A protein surface that mixes oily and polar side chains poses a chemical problem: a binder has to cover the nonpolar patches without burying polar groups that then lack a partner. The target here, a DUF1492 domain-containing protein from Bacillota, presents such a surface, mostly on helices. All structures and binding effects below are computed predictions, and none is a measurement.

Target sequence: MSPKAFLNRAFYINQRINSKVEQIASLNALANKVTTTYSQAPASGSHNNHKMEDIIIKIVAMEEDINSDIDELLDIKAEIIGAINAVENEEHRTILEKRYLSLESWEDIAADMNYGVRNVFILHGKALKSFVKAMESLQ

Starting binder: MNERLKELLIQMFDLAEYFLDILKEEIEEKKEKGGDEDDPEIKRLERAAAKVEKYLEEHPELRERR

Folding the sequences together gives this model.
Amino acid sequence: MSPKAFLNRAFYINQRINSKVEQIASLNALANKVTTTYSQAPASGSHNNHKMEDIIIKIVAMEEDINSDIDELLDIKAEIIGAINAVENEEHRTILEKRYLSLESWEDIAADMNYGVRNVFILHGKALKSFVKAMESLQ
Amino acid sequence: MNERLKELLIQMFDLAEYFLDILKEEIEEKKEKGGDEDDPEIKRLERAAAKVEKYLEEHPELRERR
């Protein structure tokens, strides 16, 4: 996988994790409603226990997917850390760490580094070149 | 976000424990009323309970964080 493809993969996986967390939040809210309904009307409980079972199955499956995504993200981050540590320029290392390890927005990076966003984009372009060189050296 | 996921997982763990208790009570009630092991509803409830028990057993860290 190319160095640029690794960096893009990290962002994609992180977005996918966030989406699944919000889906779990929706399923938890549904589980609370189903549990409340069941406890108030046990005579119709057969219908409600099917709903709770379905919710638990979905949450279990989604947690497994999140754990798999986290493992993949950690593997990608471990490769990125190795290449970043080989980058000589300190500002290049800093922007790469903030963007690709901490997954900060461009606005947060600019604030943290006390730069304008345009200067952050320029520095990032230079940092990517250093990263590619460092990745090639680690072979 | 790690804290949000952790809170959601703990919350679901607590709901799953409560739901397992409900399933176990319903199974015992049906057996006391003359249901047998071949009753399709008892089999379905036991399958659901087994899945919930497996989930609880696989996540002991959530039990200890409460």

The binder is a 66-residue miniprotein with two helices at the interface. Mutations always refer to the binder, and each variant is compared with the parent, the best design so far.

## Positions 5 and 55

Does predicted binding survive L5→M + Y55→F intact? No, it weakens. In the parent, L5 rests against target V21 and I66, and Y55 against target V60. The variant has no reliable placement. Both sites stay hydrophobic, so side-chain shape or the lost hydroxyl may matter, but the two mutations cannot be separated.

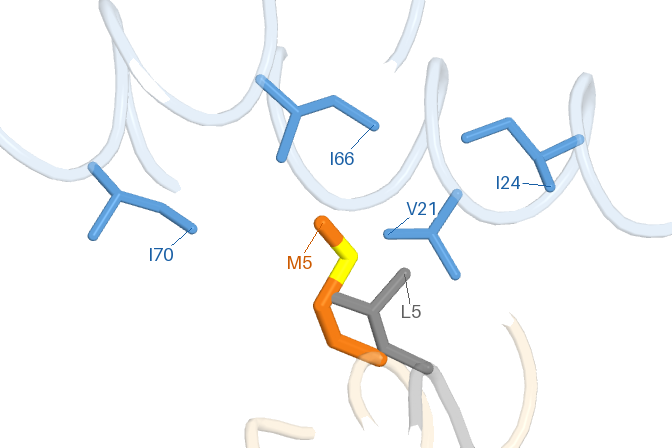
L5→M beside target V21, I24, I66 and I70, with the old side chain gray, the new one orange and target residues blue. In every panel, a dashed line is a polar contact in that particular model; a bond that most other predictions lack is treated as absent in the text.

## Position 26

True or false: the E26→P variant is predicted to bind less tightly than the parent. True, and its position on the target becomes uncertain. E26 hydrogen-bonds to target Y38 and N49. Proline cannot make those side-chain bonds and may also distort the first helix.

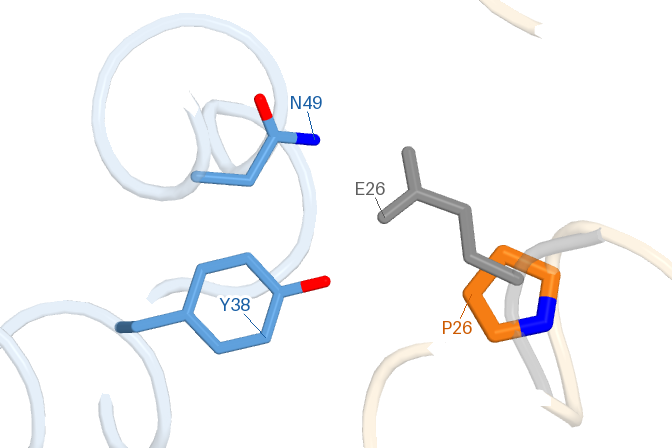
E26→P laid onto the parent's pose, with target Y38 and N49.

## Position 12

Might the M12→F variant be expected to bind more poorly? No; it should bind better. M12, in the first helix, touches target I56 and I59. Phenylalanine reaches target A31, I59, V60 and E63 as the binder shifts, and binder L23 picks up target E53. A broad, rigid ring probably fills this largely nonpolar patch better than a slender methionine. This variant becomes the parent.

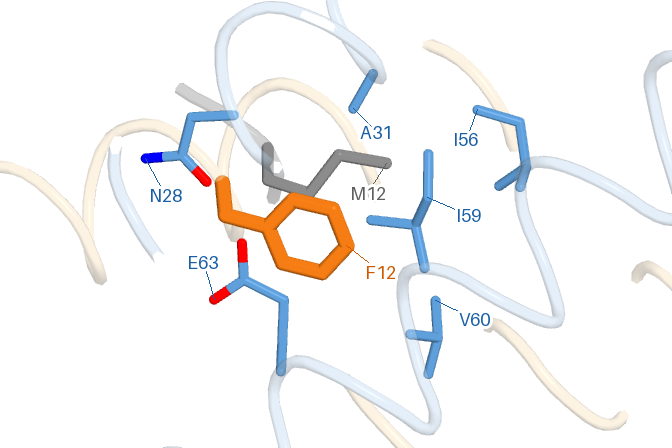
M12→F among target N28, A31, I56, I59, V60 and E63.

## Position 41

Is the E41→R variant predicted to be affinity-enhancing, affinity-reducing or neutral? Affinity-reducing. E41, in the second helix, has no steady partner, and arginine only grazes target S46, N49 and H50. The binder shifts, with F12 trading target V60 and E63 for I55 and I56. These exchanges do not clearly explain the loss.

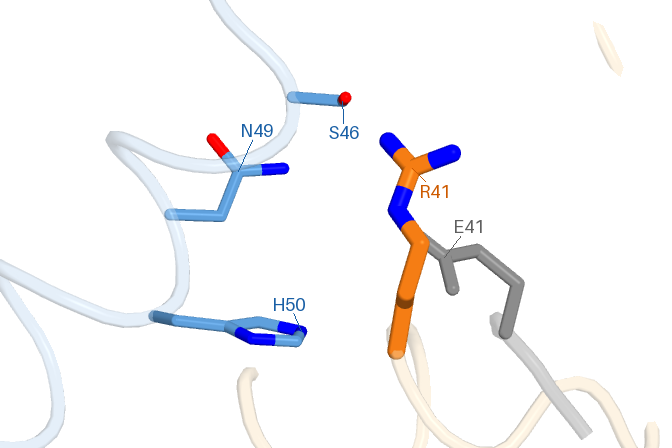
E41→R near target S46, N49 and H50, with the old binder laid onto the new pose.

## Position 8

Does modelled binding come through L8→H intact? No, it weakens sharply, and no dependable pose emerges. L8 lies against target I24 and A25 and shares a backbone hydrogen bond with target N28. A polar, flat imidazole is probably a poor substitute for leucine against these aliphatic neighbors.

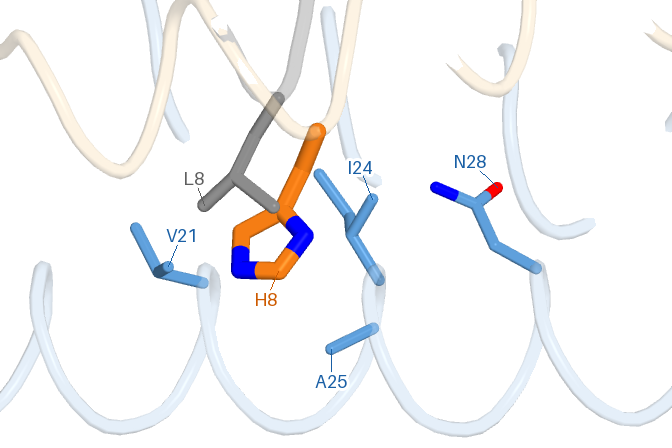
L8→H with target V21, I24, A25 and N28.

## Positions 19 and 44

True or false: F19→R + R44→S lowers predicted affinity. True, by a wide margin. F19 covers target T35, Y38, E53 and I56, while R44 leans on target H50 and hydrogen-bonds to it. The variant cannot be placed with confidence. Putting a charge where a ring was packed is a plausible cause, though the pair leaves that unproven.

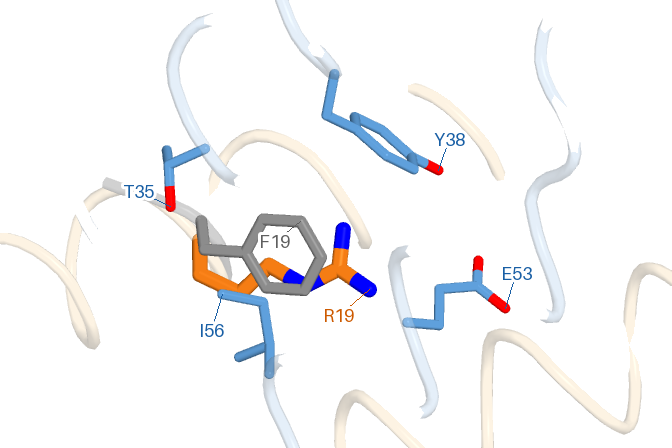
F19→R laid onto the parent's pose, with target T35, Y38, E53 and I56.

## Position 5

Should poorer binding be expected from L5→N? Yes, much poorer. In this parent L5 meets target V21 and I70, and with asparagine the binding mode is unresolved. Neither partner offers a side-chain hydrogen bond, so a short amide would give up hydrophobic contact for little return.

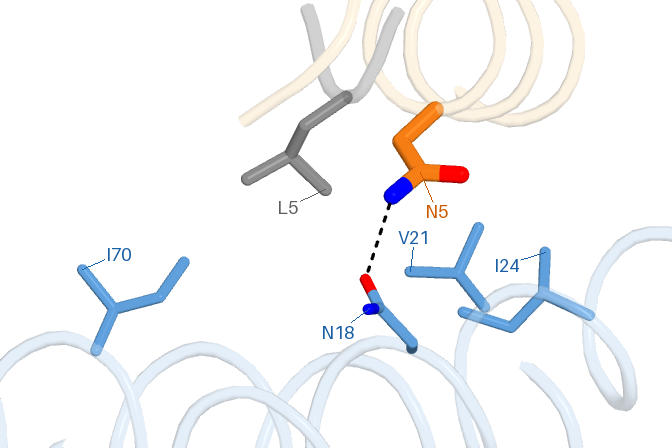
L5→N near target N18, V21, I24 and I70.

## Positions 8 and 12

How does L8→M + F12→L class in predicted affinity: enhancing, reducing or neutral? Strongly reducing, with no trustworthy pose. The mutations replace the leucine on target I24 and A25 and the ring on target A31, I59, V60 and E63. Both new residues are nonpolar, which suggests that size and shape count too, at one or both positions.

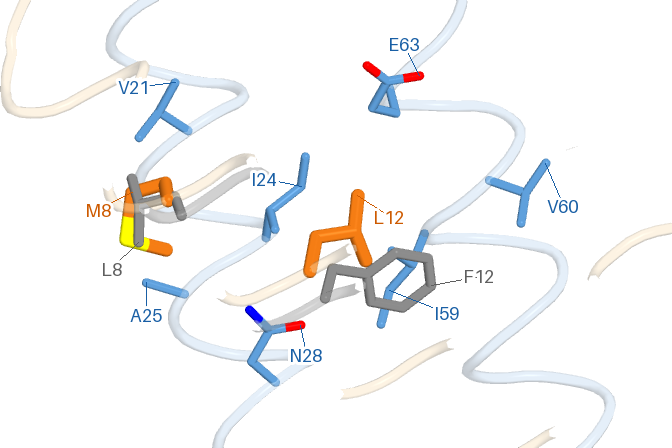
L8→M + F12→L with target V21, I24, A25, N28, I59, V60 and E63.

## Position 48

Does predicted binding survive A48→Q? Yes, and it improves. A48, in the second helix, only brushes target E53 and I57, whereas the longer glutamine reaches N49 in a target loop. The binder also resettles: L5 moves from target I70 to I66, L9 regains target E63, and F12 leaves target V60 and E63 and gains M52. The benefit may lie in this reseating as much as in the new contact. Q48 is carried forward.

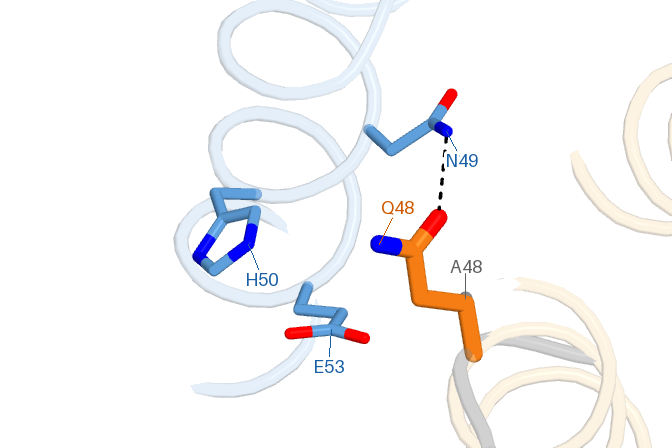
A48→Q near target N49, H50 and E53, with the old binder laid onto the new pose.

## Position 19

True or false: the F19→L variant is computed to bind less tightly. True, far less tightly. F19 now sits against target T35, Y38 and M52, and the leucine variant finds no convincing placement. Leucine is hydrophobic but smaller, so this patch seems to need the reach or flat face of a ring.

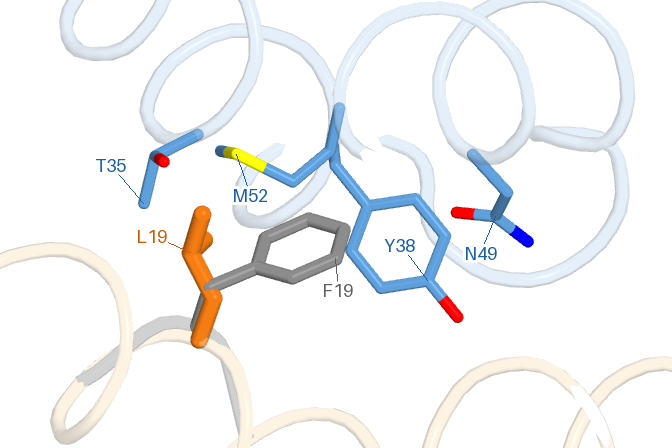
F19→L laid onto the parent's pose, with target T35, Y38, N49 and M52.

## Positions 12 and 19

Might F12→V + F19→N be expected to bind more poorly? Yes, far more poorly, and the pose is left in doubt. F12 had spanned target A31, M52, I55, I56 and I59, next to F19 on target T35, Y38 and M52. Losing both rings probably hollows out the middle of the interface, although their separate costs are unknown here.

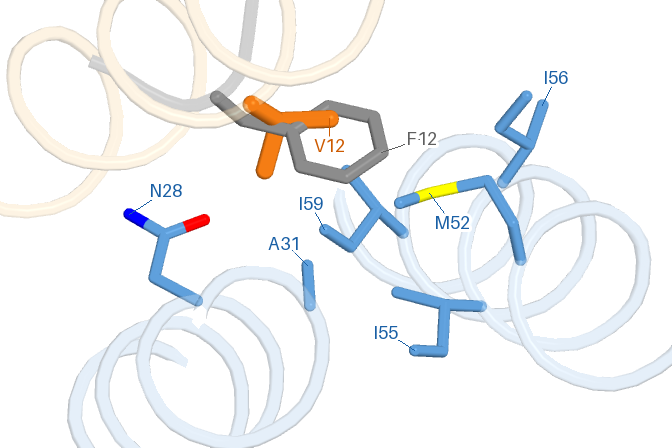
F12→V laid onto the parent's pose, with target N28, A31, M52, I55, I56 and I59.

## Position 52

Would the predictions class V52→E as affinity-enhancing, affinity-reducing or neutral? Affinity-reducing, and heavily so. Binder V52, in the second helix, touches target I56. The glutamate forms a salt bridge with target K33, but in a different pose altogether. A carboxylate is probably unwelcome against isoleucine, and a new ion pair need not mean a better interface.

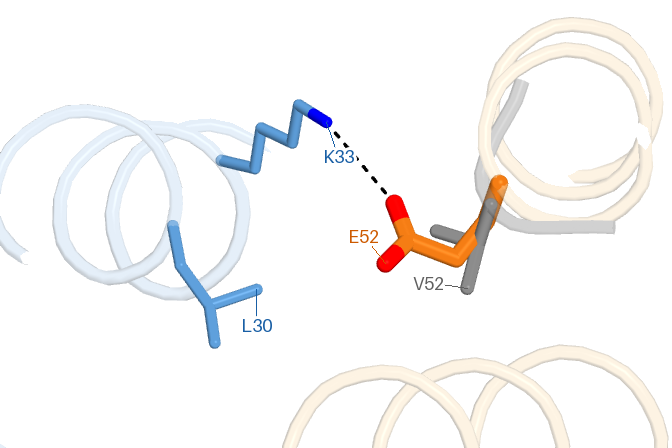
V52→E near target L30 and K33, with the old binder laid onto the new pose.

## Positions 22 and 51

Does modelled binding hold up under I22→L + K51→V? Yes, and it strengthens. Leucine keeps isoleucine's contacts with target Y38 and S39. Valine still touches target E53, though lysine's salt bridge is gone, and binder E26 gains packing against target Y38. A snugger fit around that tyrosine may help, but neither mutation can claim the gain alone. Both pass into the new parent.

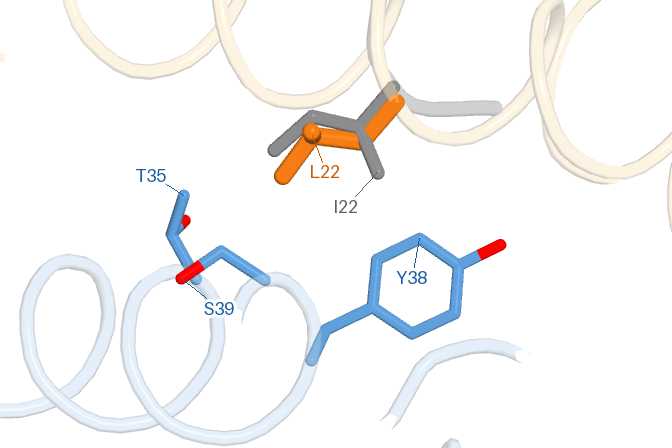
I22→L beside target T35, Y38 and S39.

## Positions 12 and 44

True or false: F12→I + R44→S gives weaker predicted binding. True. Isoleucine touches target N28 and I59, giving up the ring's contacts with target A31, M52, I55 and I56. Binder Q11 gains a hydrogen bond to target N28, while L8 loses its own. Position 44 merely skims the target before and after, so the lost ring is the likelier cause.

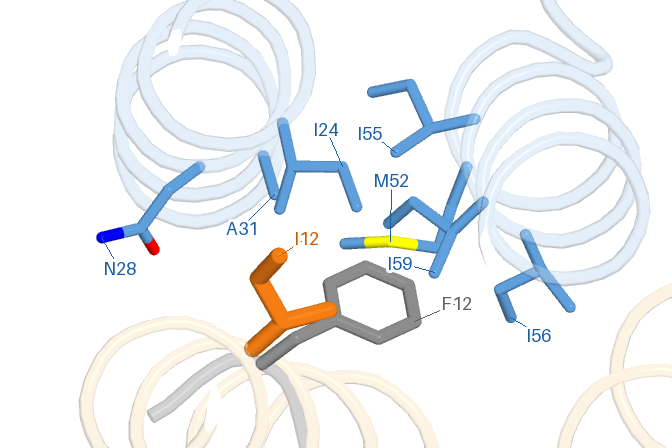
F12→I among target I24, N28, A31, M52, I55, I56 and I59.

## Position 19 again

Might the F19→Y variant be expected to bind more poorly? No; binding should be similar. Tyrosine meets the same target residues, T35, Y38 and M52. The ring appears to do the work, with the hydroxyl tolerated but bringing no clear benefit. The parent keeps F19.

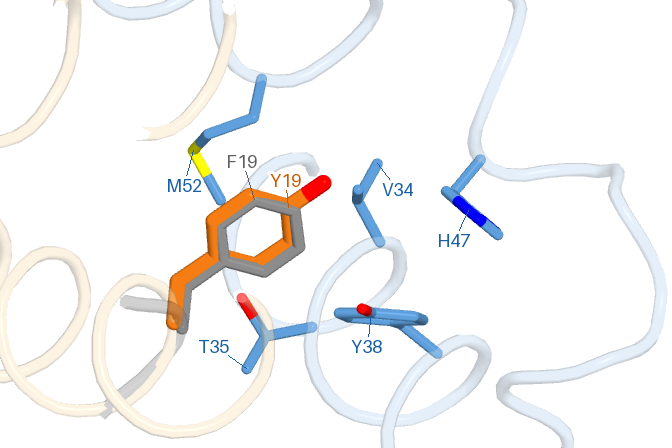
F19→Y with target V34, T35, Y38, H47 and M52.

## Position 44

Is R44→D affinity-enhancing, affinity-reducing or neutral in prediction? Neutral. Arginine only just reaches target N49, and aspartate lightly touches target S46. Nearby, binder R47 gains a hydrogen bond to target H50 and a salt bridge with target E53. Position 44 seems peripheral enough to accept a charge reversal. The parent stands.

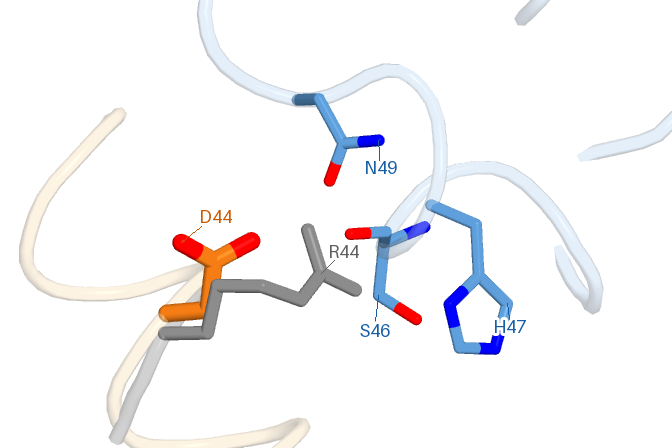
R44→D near target S46, H47 and N49.

## What the target asks of a binder

The best design carries M12→F + I22→L + A48→Q + K51→V. It has a confidently modelled interface and is predicted to bind far better than the starting binder.

Final binder: MNERLKELLIQFFDLAEYFLDLLKEEIEEKKEKGGDEDDPEIKRLERQAAVVEKYLEEHPELRERR

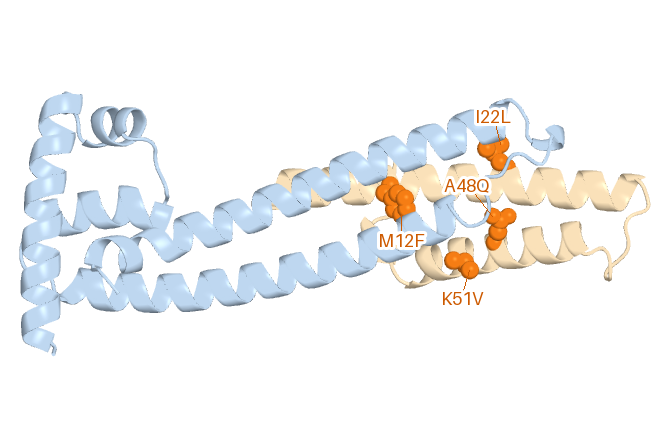
The final complex, with the target pale blue, the binder pale orange and side chains that differ from the start as orange spheres.

The predictions favor a nonpolar stripe along the binder's first helix. It starts with leucines at 5 and 8, against target V21, I24, A25 and I66. It continues with phenylalanine at 12, against target A31, M52, I55, I56 and I59, and an aromatic ring at 19, either phenylalanine or tyrosine, against target T35, Y38 and M52. At the far end, binder L22 and E26 meet target Y38, with the glutamate supplying a hydrogen bond.

On the second helix, the predictions favor valine at 52 against target I56 and glutamine over alanine at 48. Valine at 51 is supported only together with L22, and position 44 tolerates either charge.

They disfavor polar or charged replacements at 5, 8 and 52, smaller side chains in place of the rings, proline at 26 and arginine at 41. On this surface, a well-fitting hydrophobic side chain appears to be worth more than an extra salt bridge.